# Fitting a Helical Minibinder to a PPC Domain

A surface that mixes charged side chains, exposed backbone and small nonpolar patches poses a difficult problem: a binder must cover it while compensating polar groups for the water they lose. The target here, a PPC domain-containing protein from Actinomycetes, presented such a surface to a 75-residue minibinder. All structures and binding effects were model predictions, and experiments might show otherwise.

Target sequence: MIVFEVLSGELVDGLSRQAAEAGITDAAIVSLIGAADSFTVSTMPEGDALKDNITKYDLPGEMTGTGEIRNGLVHLHVVMGVEGDRAIAGHLHESVIGTHFARAYAIPTA

Starting binder: NSGLTKKEQLREAIEQTAKNIGKMNANLEKVIKEFKEESGGDFTSYQLKQLKRLARTIAGLVADLESLFEQLAAV

Computed backbone of the complex, before any changes:
């Protein structure tokens, strides 16, 4: 099992770079934990599972997630705990790390 | 490694970085083909974003390789 840690910058780019440097192109991300200063997620409209509603949130969130690396592409699904005891969930497109950290626990599959 | 000179360490890093560039380029080729099949020929905005990320990752590895050559030249 390999742990990737991102202390600053964009999370998906950081994980992609660290996986590539480690020679890992395919993996299960079994746990993602941390906190983001901002994040962008997508969800599907009720009437169309083939479309994406993409929303940027310029607010901090407590990060919980899972995902995978496939052919060098990092794919993350998250639940972001935000002010008001609310959860914002979806496919994570971007997340800025700065104040805290993000840590991905990965199991290489190939 | 404690048993390697600085030059030997740099040569190993150069070889490993070059190998990883090759892996990522093979991934890029595979993803281009898969995305074209999924989209029917034109890339979607999401697909292009993913391709750009792969390209940025490769560019970063190439920059690392250039830096390693500079370090080897200075030893």
């Amino acid at each position: 099992m390999i742990v990737f840690e991102v202390l600053s910058g964009e999370l998906v780019d950081g994980l992609s770079r660290q996986a590539a440097e480690a020679g890992i192109t395919d993996a299960a991300i079994v746990s993602l934990i941390g906190a983001a200063d901002s994040f962008t997620v997508s969800t599907m409209p009720e009437g169309d599972a083939l479309k994406d509603n993409i929303t940027k949130y310029d607010l901090p969130g407590e990060m919980t997630g899972t995902g995978e690396i496939r052919n060098g592409l990092v794919h993350l699904h998250v639940v972001m705990g935000v002010e008001g005891d609310r959860a914002i969930a979806g496919h994570l497109h971007e997340s800025v790390i700065g104040t805290h950290f993000a840590r991905a626990y990965a199991i290489p599959t190939a | 490694n404690s048993g390697l000179t600085k030059k030997e360490q740099l040569r190993e890093a150069i070889e490993q970085t070059a190998k990883n560039i090759g892996k990522m380029n093979a991934n890029l080729e595979k993803v281009i083909k898969e995305f074209k099949e999924e989209s029917g020929g034109d890339f979607t905005s999401y697909q292009l974003k993913q391709l750009k990320r792969l390209a940025r990752t490769i560019a970063g590895l190439v920059a690392d390789l250039e830096s390693l050559f500079e370090q080897l030249a200075a030893v």

Each mutant was compared with its parent, the best design up to that point. Residues belong to the binder unless identified as the target's.

## Helix 1 and the target backbone

The mutation Asn20→Thr replaced an amide that hydrogen-bonded to the backbone of target Ala20 and Glu21. With this swap, predicted binding became far weaker. Thr20 merely rested against target Gly23, and nearby contacts rearranged. The shorter, branched side chain probably could not reach the same backbone groups.

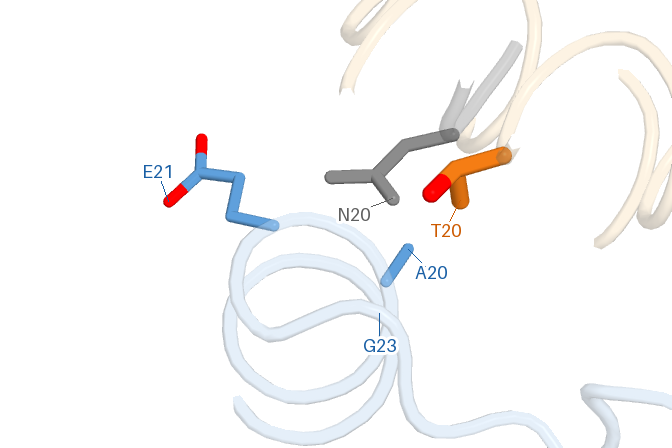
Asn20→Thr beside target Ala20, Glu21 and Gly23, with the old side chain gray, the new one orange and target residues blue. Each close-up shows one of several predicted models, with close polar atoms joined by dashes; some don't hold up in repeat predictions, and the text doesn't count them.

In Lys23→Arg/Met24→Asp, the original lysine hydrogen-bonded to the backbone of target Gly23, and the methionine lay against target Ala20. The prediction, in brief, was far worse. The complex could not be placed reliably. Burying a carboxylate at position 24 may have been costly, although neither mutation was tested alone.

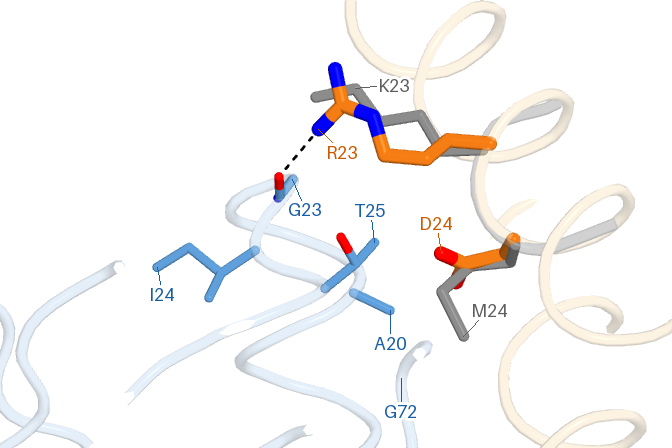
Lys23→Arg/Met24→Asp near target Ala20, Gly23 and Thr25.

Met24→Leu/Leu54→Asp/Arg56→Lys altered the same methionine, a leucine touching target Gly72 and Leu73, and an arginine paired with target Asp13. By the model's reckoning, this mutant bound far more weakly than the parent. No dependable binding geometry emerged. Asp54, a charge facing a nonpolar patch, was the likeliest cause, as the other mutations were conservative.

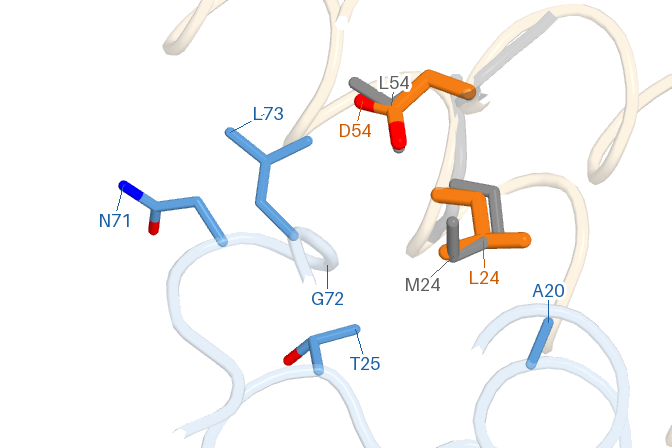
Met24→Leu/Leu54→Asp with target Ala20, Gly72 and Leu73.

## The two ends of the helix 2 contact

Phe35→Tyr/Tyr46→Glu changed two rings: Phe35 grazed target Leu73, while Tyr46 hydrogen-bonded to target His91 and leaned on target His93. The exchange left predicted binding about level with the parent's. Tyr35 still grazed the leucine and Glu46 scarcely reached target His93, suggesting that the contacts of Tyr46 were dispensable.

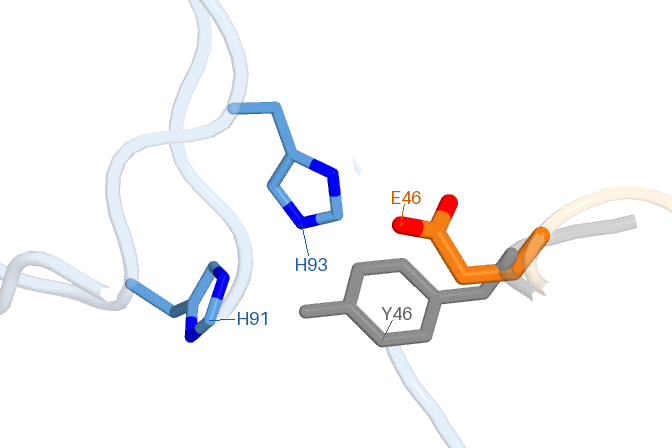
Tyr46→Glu beside target His91 and His93.

Leu61→Glu replaced a side chain nestled against target Ala20 and Glu21. The computed verdict was far worse, and the binder's position became uncertain. Glutamate presumably sacrificed nonpolar packing while bringing a like charge toward target Glu21.

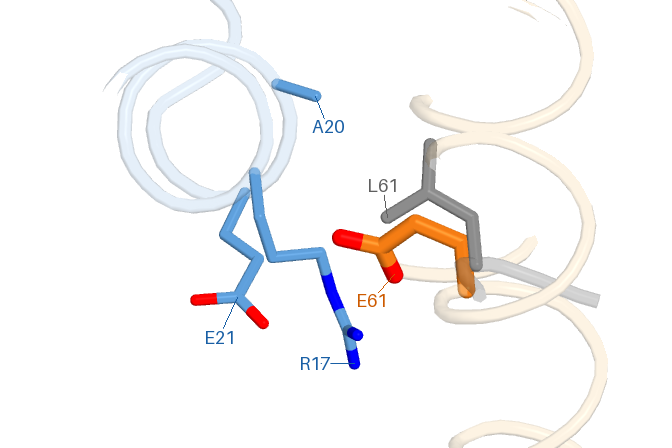
Leu61→Glu near target Arg17, Ala20 and Glu21.

Tyr46→Thr/Lys49→Arg changed the tyrosine at the target histidines and a lysine salt-bridged to target Glu94. The model rated this mutant about equal to the parent. Thr46 only brushed target Asp52, Ile54 and His93, and Arg49 made no lasting contact. The original interactions at this edge apparently contributed little.

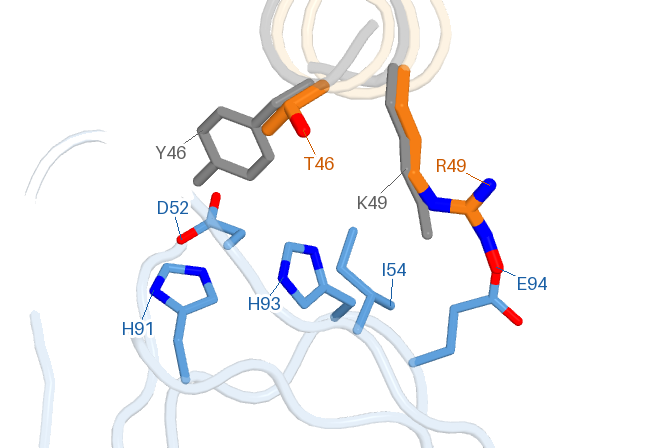
Tyr46→Thr/Lys49→Arg with target His91, His93 and Glu94.

## The helix 1 face at target Thr25 and Asn71

In Asn27→His/Arg53→Ala/Arg56→Gln, the asparagine had touched target Thr25 and Asn71. Both arginines had paired with target Asp13, and Arg53 had also bridged to target Glu10 and covered target Val12 and Ser16. These replacements produced a far weaker predicted binder, with no trustworthy docking arrangement. Lost charge pairing was a plausible cause, though His27 could have contributed.

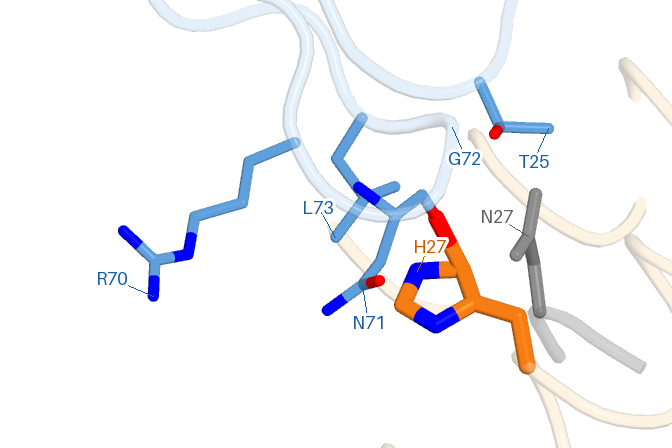
Asn27→His near target Thr25, Asn71 and Gly72.

Asn25→Lys/Asn27→Leu/Ser45→Lys changed Asn27 along with two residues lacking stable target contacts. In a word, the prediction was worse. Leu27 still touched target Thr25 and Asn71, but Leu54 lost target Gly72. Leucine may have wedged the surfaces apart, although the added charges could also have mattered.

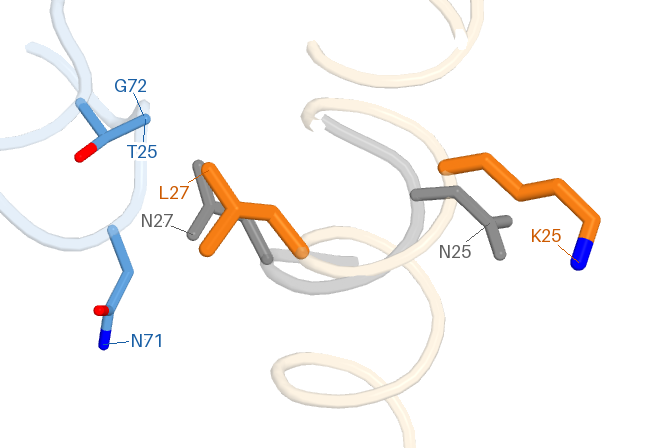
Asn25→Lys/Asn27→Leu with target Thr25, Asn71 and Gly72.

Asn27→Ala changed only the residue lying against target Thr25 and Asn71. As the model judged it, this mutant bound more strongly, and it became the parent. Ala27 retained the contact with target Asn71, while Asn20 and Lys23 gained packing against target Gly23. A smaller side chain probably let helix 1 settle closer.

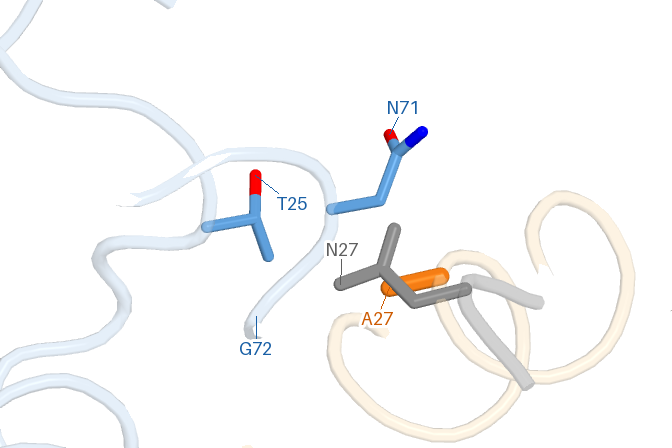
Asn27→Ala beside target Thr25, Asn71 and Gly72.

## The middle of helix 2 and the target helix

Ala18→Thr/Thr57→Val replaced an alanine without steady target contact and a threonine that skimmed target Ser16, Arg17 and Ala20. The swaps strengthened predicted binding, and both were carried forward. Val57 packed against target Ser16 and Arg17, whereas Thr18 found no partner. Exchanging a hydroxyl for a methyl at position 57 plausibly improved the fit, but that mutation was not isolated.

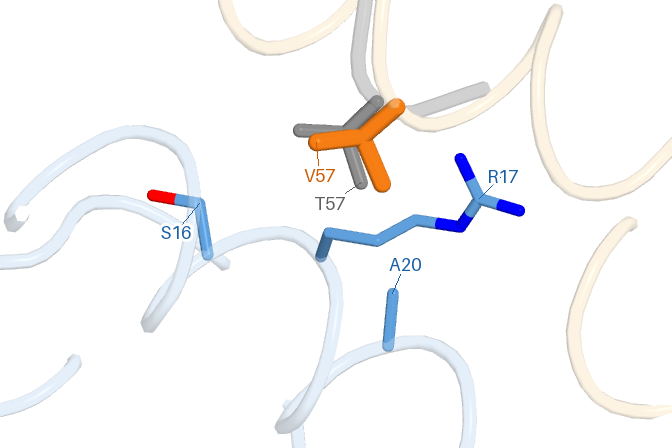
Thr57→Val with target Ser16, Arg17 and Ala20.

Glu34→Arg/Arg53→Leu/Arg56→Ala changed a glutamate salt-bridged to target Arg70 and both arginines at the acidic patch of target Glu10 and Asp13. The computed result was far worse. Arg34 hardly touched target Asn71, Leu53 lay against target Asp13 and Ser16, and Ala56 held no contact. Packing apparently could not replace the lost salt bridges.

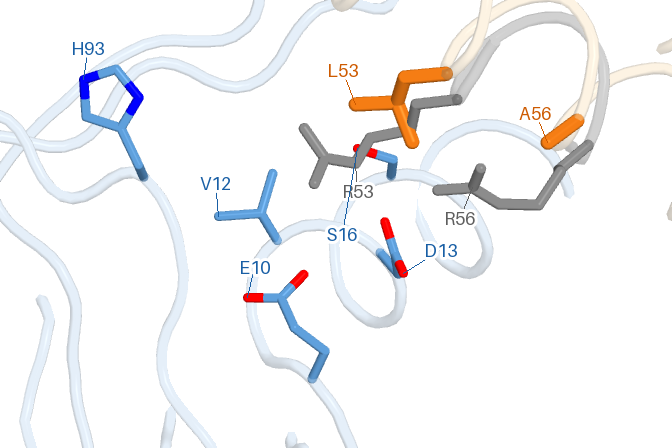
Arg53→Leu/Arg56→Ala near target Glu10, Asp13 and Ser16.

Gln50→Val/Arg53→His altered a glutamine resting on target Leu73 and the arginine bridging target Glu10 and Asp13. The model ranked this mutant far below the parent. Val50 kept its partner, but His53 offered only a hydrogen bond to target Ser16, and several peripheral contacts disappeared. Histidine was probably too short and too weakly charged to substitute, though Val50 might have shared the blame.

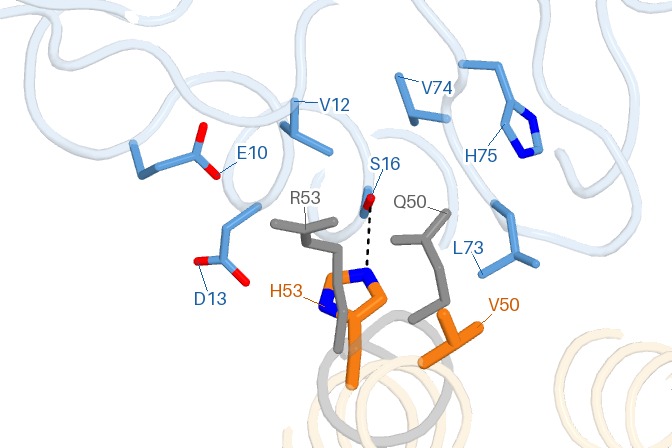
Gln50→Val/Arg53→His with target Glu10, Asp13, Ser16 and Leu73.

In Arg56→Tyr/Leu61→Ile, the arginine had paired with target Asp13 and the leucine had covered target Ala20 and Glu21. With these swaps, modelled binding ended up far weaker. Tyr56 made no persistent contact, Ile61 kept only target Ala20, and Arg53 lost some packing. Both the missing charge and the altered branching could have loosened the helix's fit.

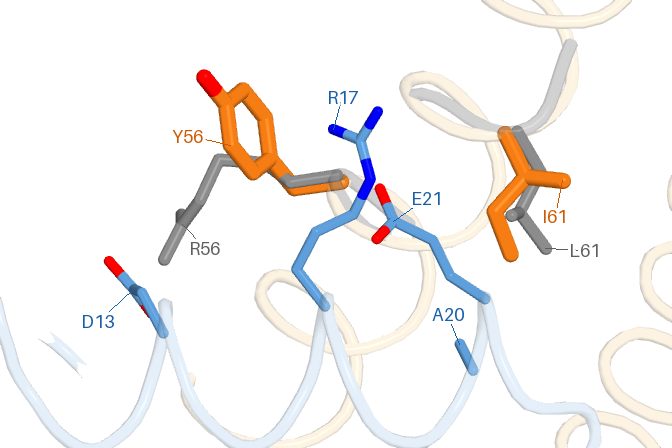
Arg56→Tyr/Leu61→Ile beside target Asp13, Ala20 and Glu21.

## Around the target strands

Phe35→Tyr added a hydroxyl to a ring that, in this parent, packed against target Leu73. In a word, the prediction was neutral. Tyr35 touched the leucine only lightly, and Arg53 lost its packing on target Asp13, suggesting that neither close contact was essential.

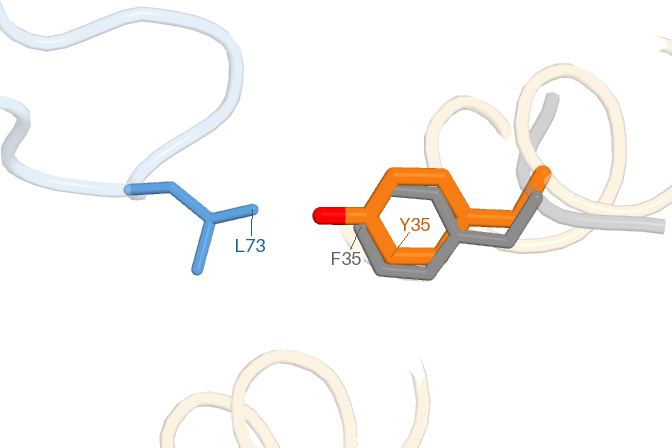
Phe35→Tyr beside target Leu73.

Glu34→Lys/Arg53→Gln replaced the partners of target Arg70 and of the target's acidic patch. By the model's estimate, the mutant bound more weakly than the parent. Lys34 faced a like charge, while Gln53 hydrogen-bonded to target Asp13. That bond might explain why the loss was milder than in other Arg53 mutants, although their accompanying mutations differed.

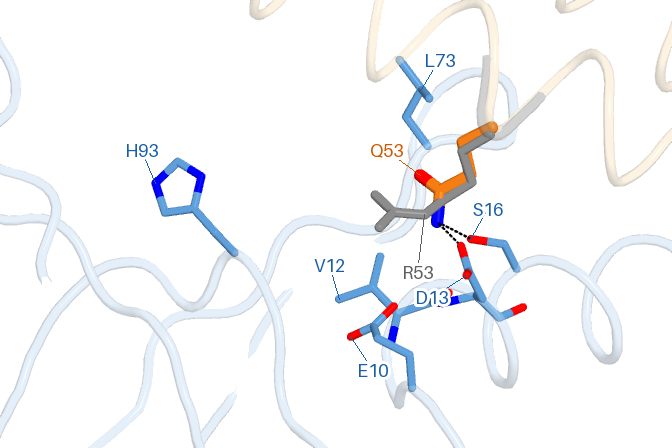
Arg53→Gln near target Glu10, Val12, Asp13 and Ser16.

Tyr46→Arg replaced the ring lying against target His93. This substitution yielded a far weaker predicted binder, for which no reliable placement was found. Because mutants carrying glutamate or threonine here had been tolerated, the likely fault was the long, cationic side chain rather than the missing ring.

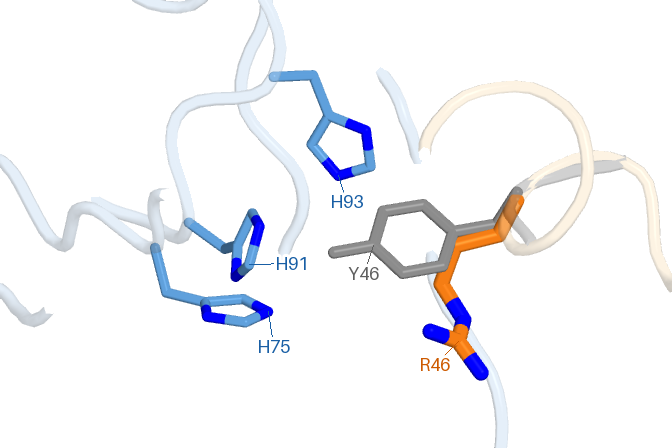
Tyr46→Arg laid onto the parent's pose, with target His75, His91 and His93.

Lys52→Ala shortened a side chain with no regular target partner. The computed effect was essentially neutral. Ala52 likewise made no contact, while Glu34 gained a hydrogen bond to target Asn71 and Lys49 lost its salt bridge. Position 52 seemed to matter little.

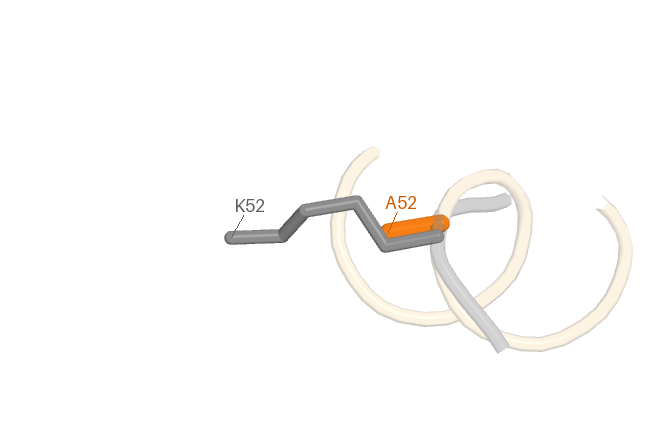
Lys52→Ala, with no target residue near enough to draw.

Phe35→Tyr/Gln50→Asn/Val62→Lys changed two residues packed against target Leu73 and a valine without sustained target contact. By the model's reckoning, this mutant bound more strongly than the parent, and all three mutations were kept. Asn50 stayed against the leucine, Tyr35 grazed it, and Lys62 found no partner. Phe35→Tyr alone had been neutral, which pointed toward the other mutations, but the contacts did not explain the gain.

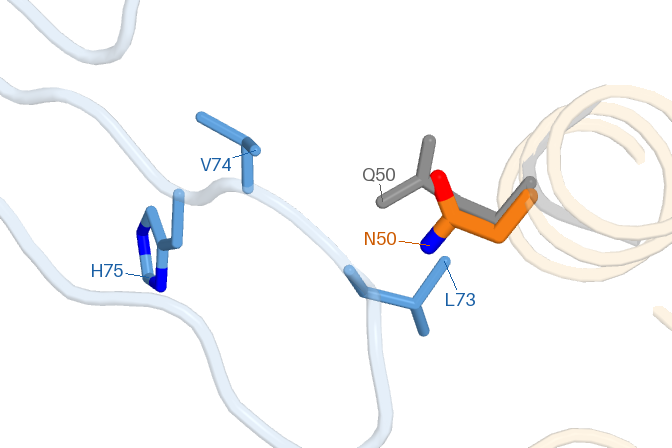
Gln50→Asn with target Leu73, Val74 and His75.

## The interface as a whole

The best design carried Ala18→Thr/Asn27→Ala/Phe35→Tyr/Gln50→Asn/Thr57→Val/Val62→Lys. Its interface was modelled with confidence, and its predicted binding was far better than that of the starting design.

Final binder: NSGLTKKEQLREAIEQTTKNIGKMNAALEKVIKEYKEESGGDFTSYQLKNLKRLARVIAGLKADLESLFEQLAAV

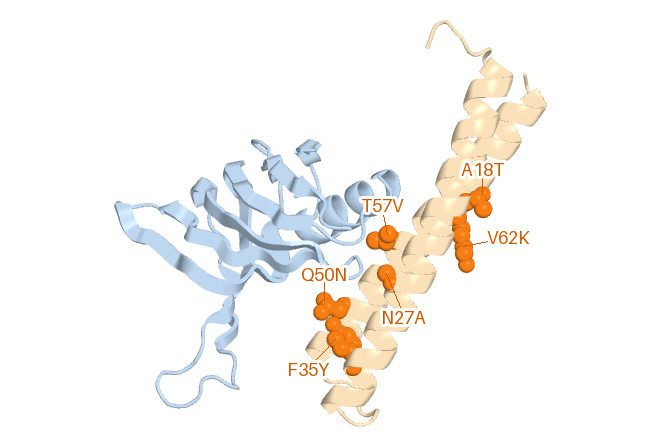
The final complex, with the target pale blue, the binder pale orange and side chains that differ from the start as orange spheres.

The predictions favored polar anchors surrounded by close packing. On helix 1, they preferred Asn20 for hydrogen bonding to the target backbone and a small residue, alanine, at position 27. On helix 2, they preferred nonpolar Leu61 against target Ala20 and Glu21. Evidence from combined mutations also supported long, cationic Arg53 and Arg56 at the target's acidic patch, Glu34 opposite target Arg70, and nonpolar Met24, Leu54 and Val57.

Positions 35, 49 and 52 tolerated the replacements tried. The predictions argued against threonine at 20, arginine at 46 and a carboxylate at 61 and, less directly, against carboxylates at 24 or 54, added bulk at 27, and giving up the salt bridges to target Glu10 and Asp13.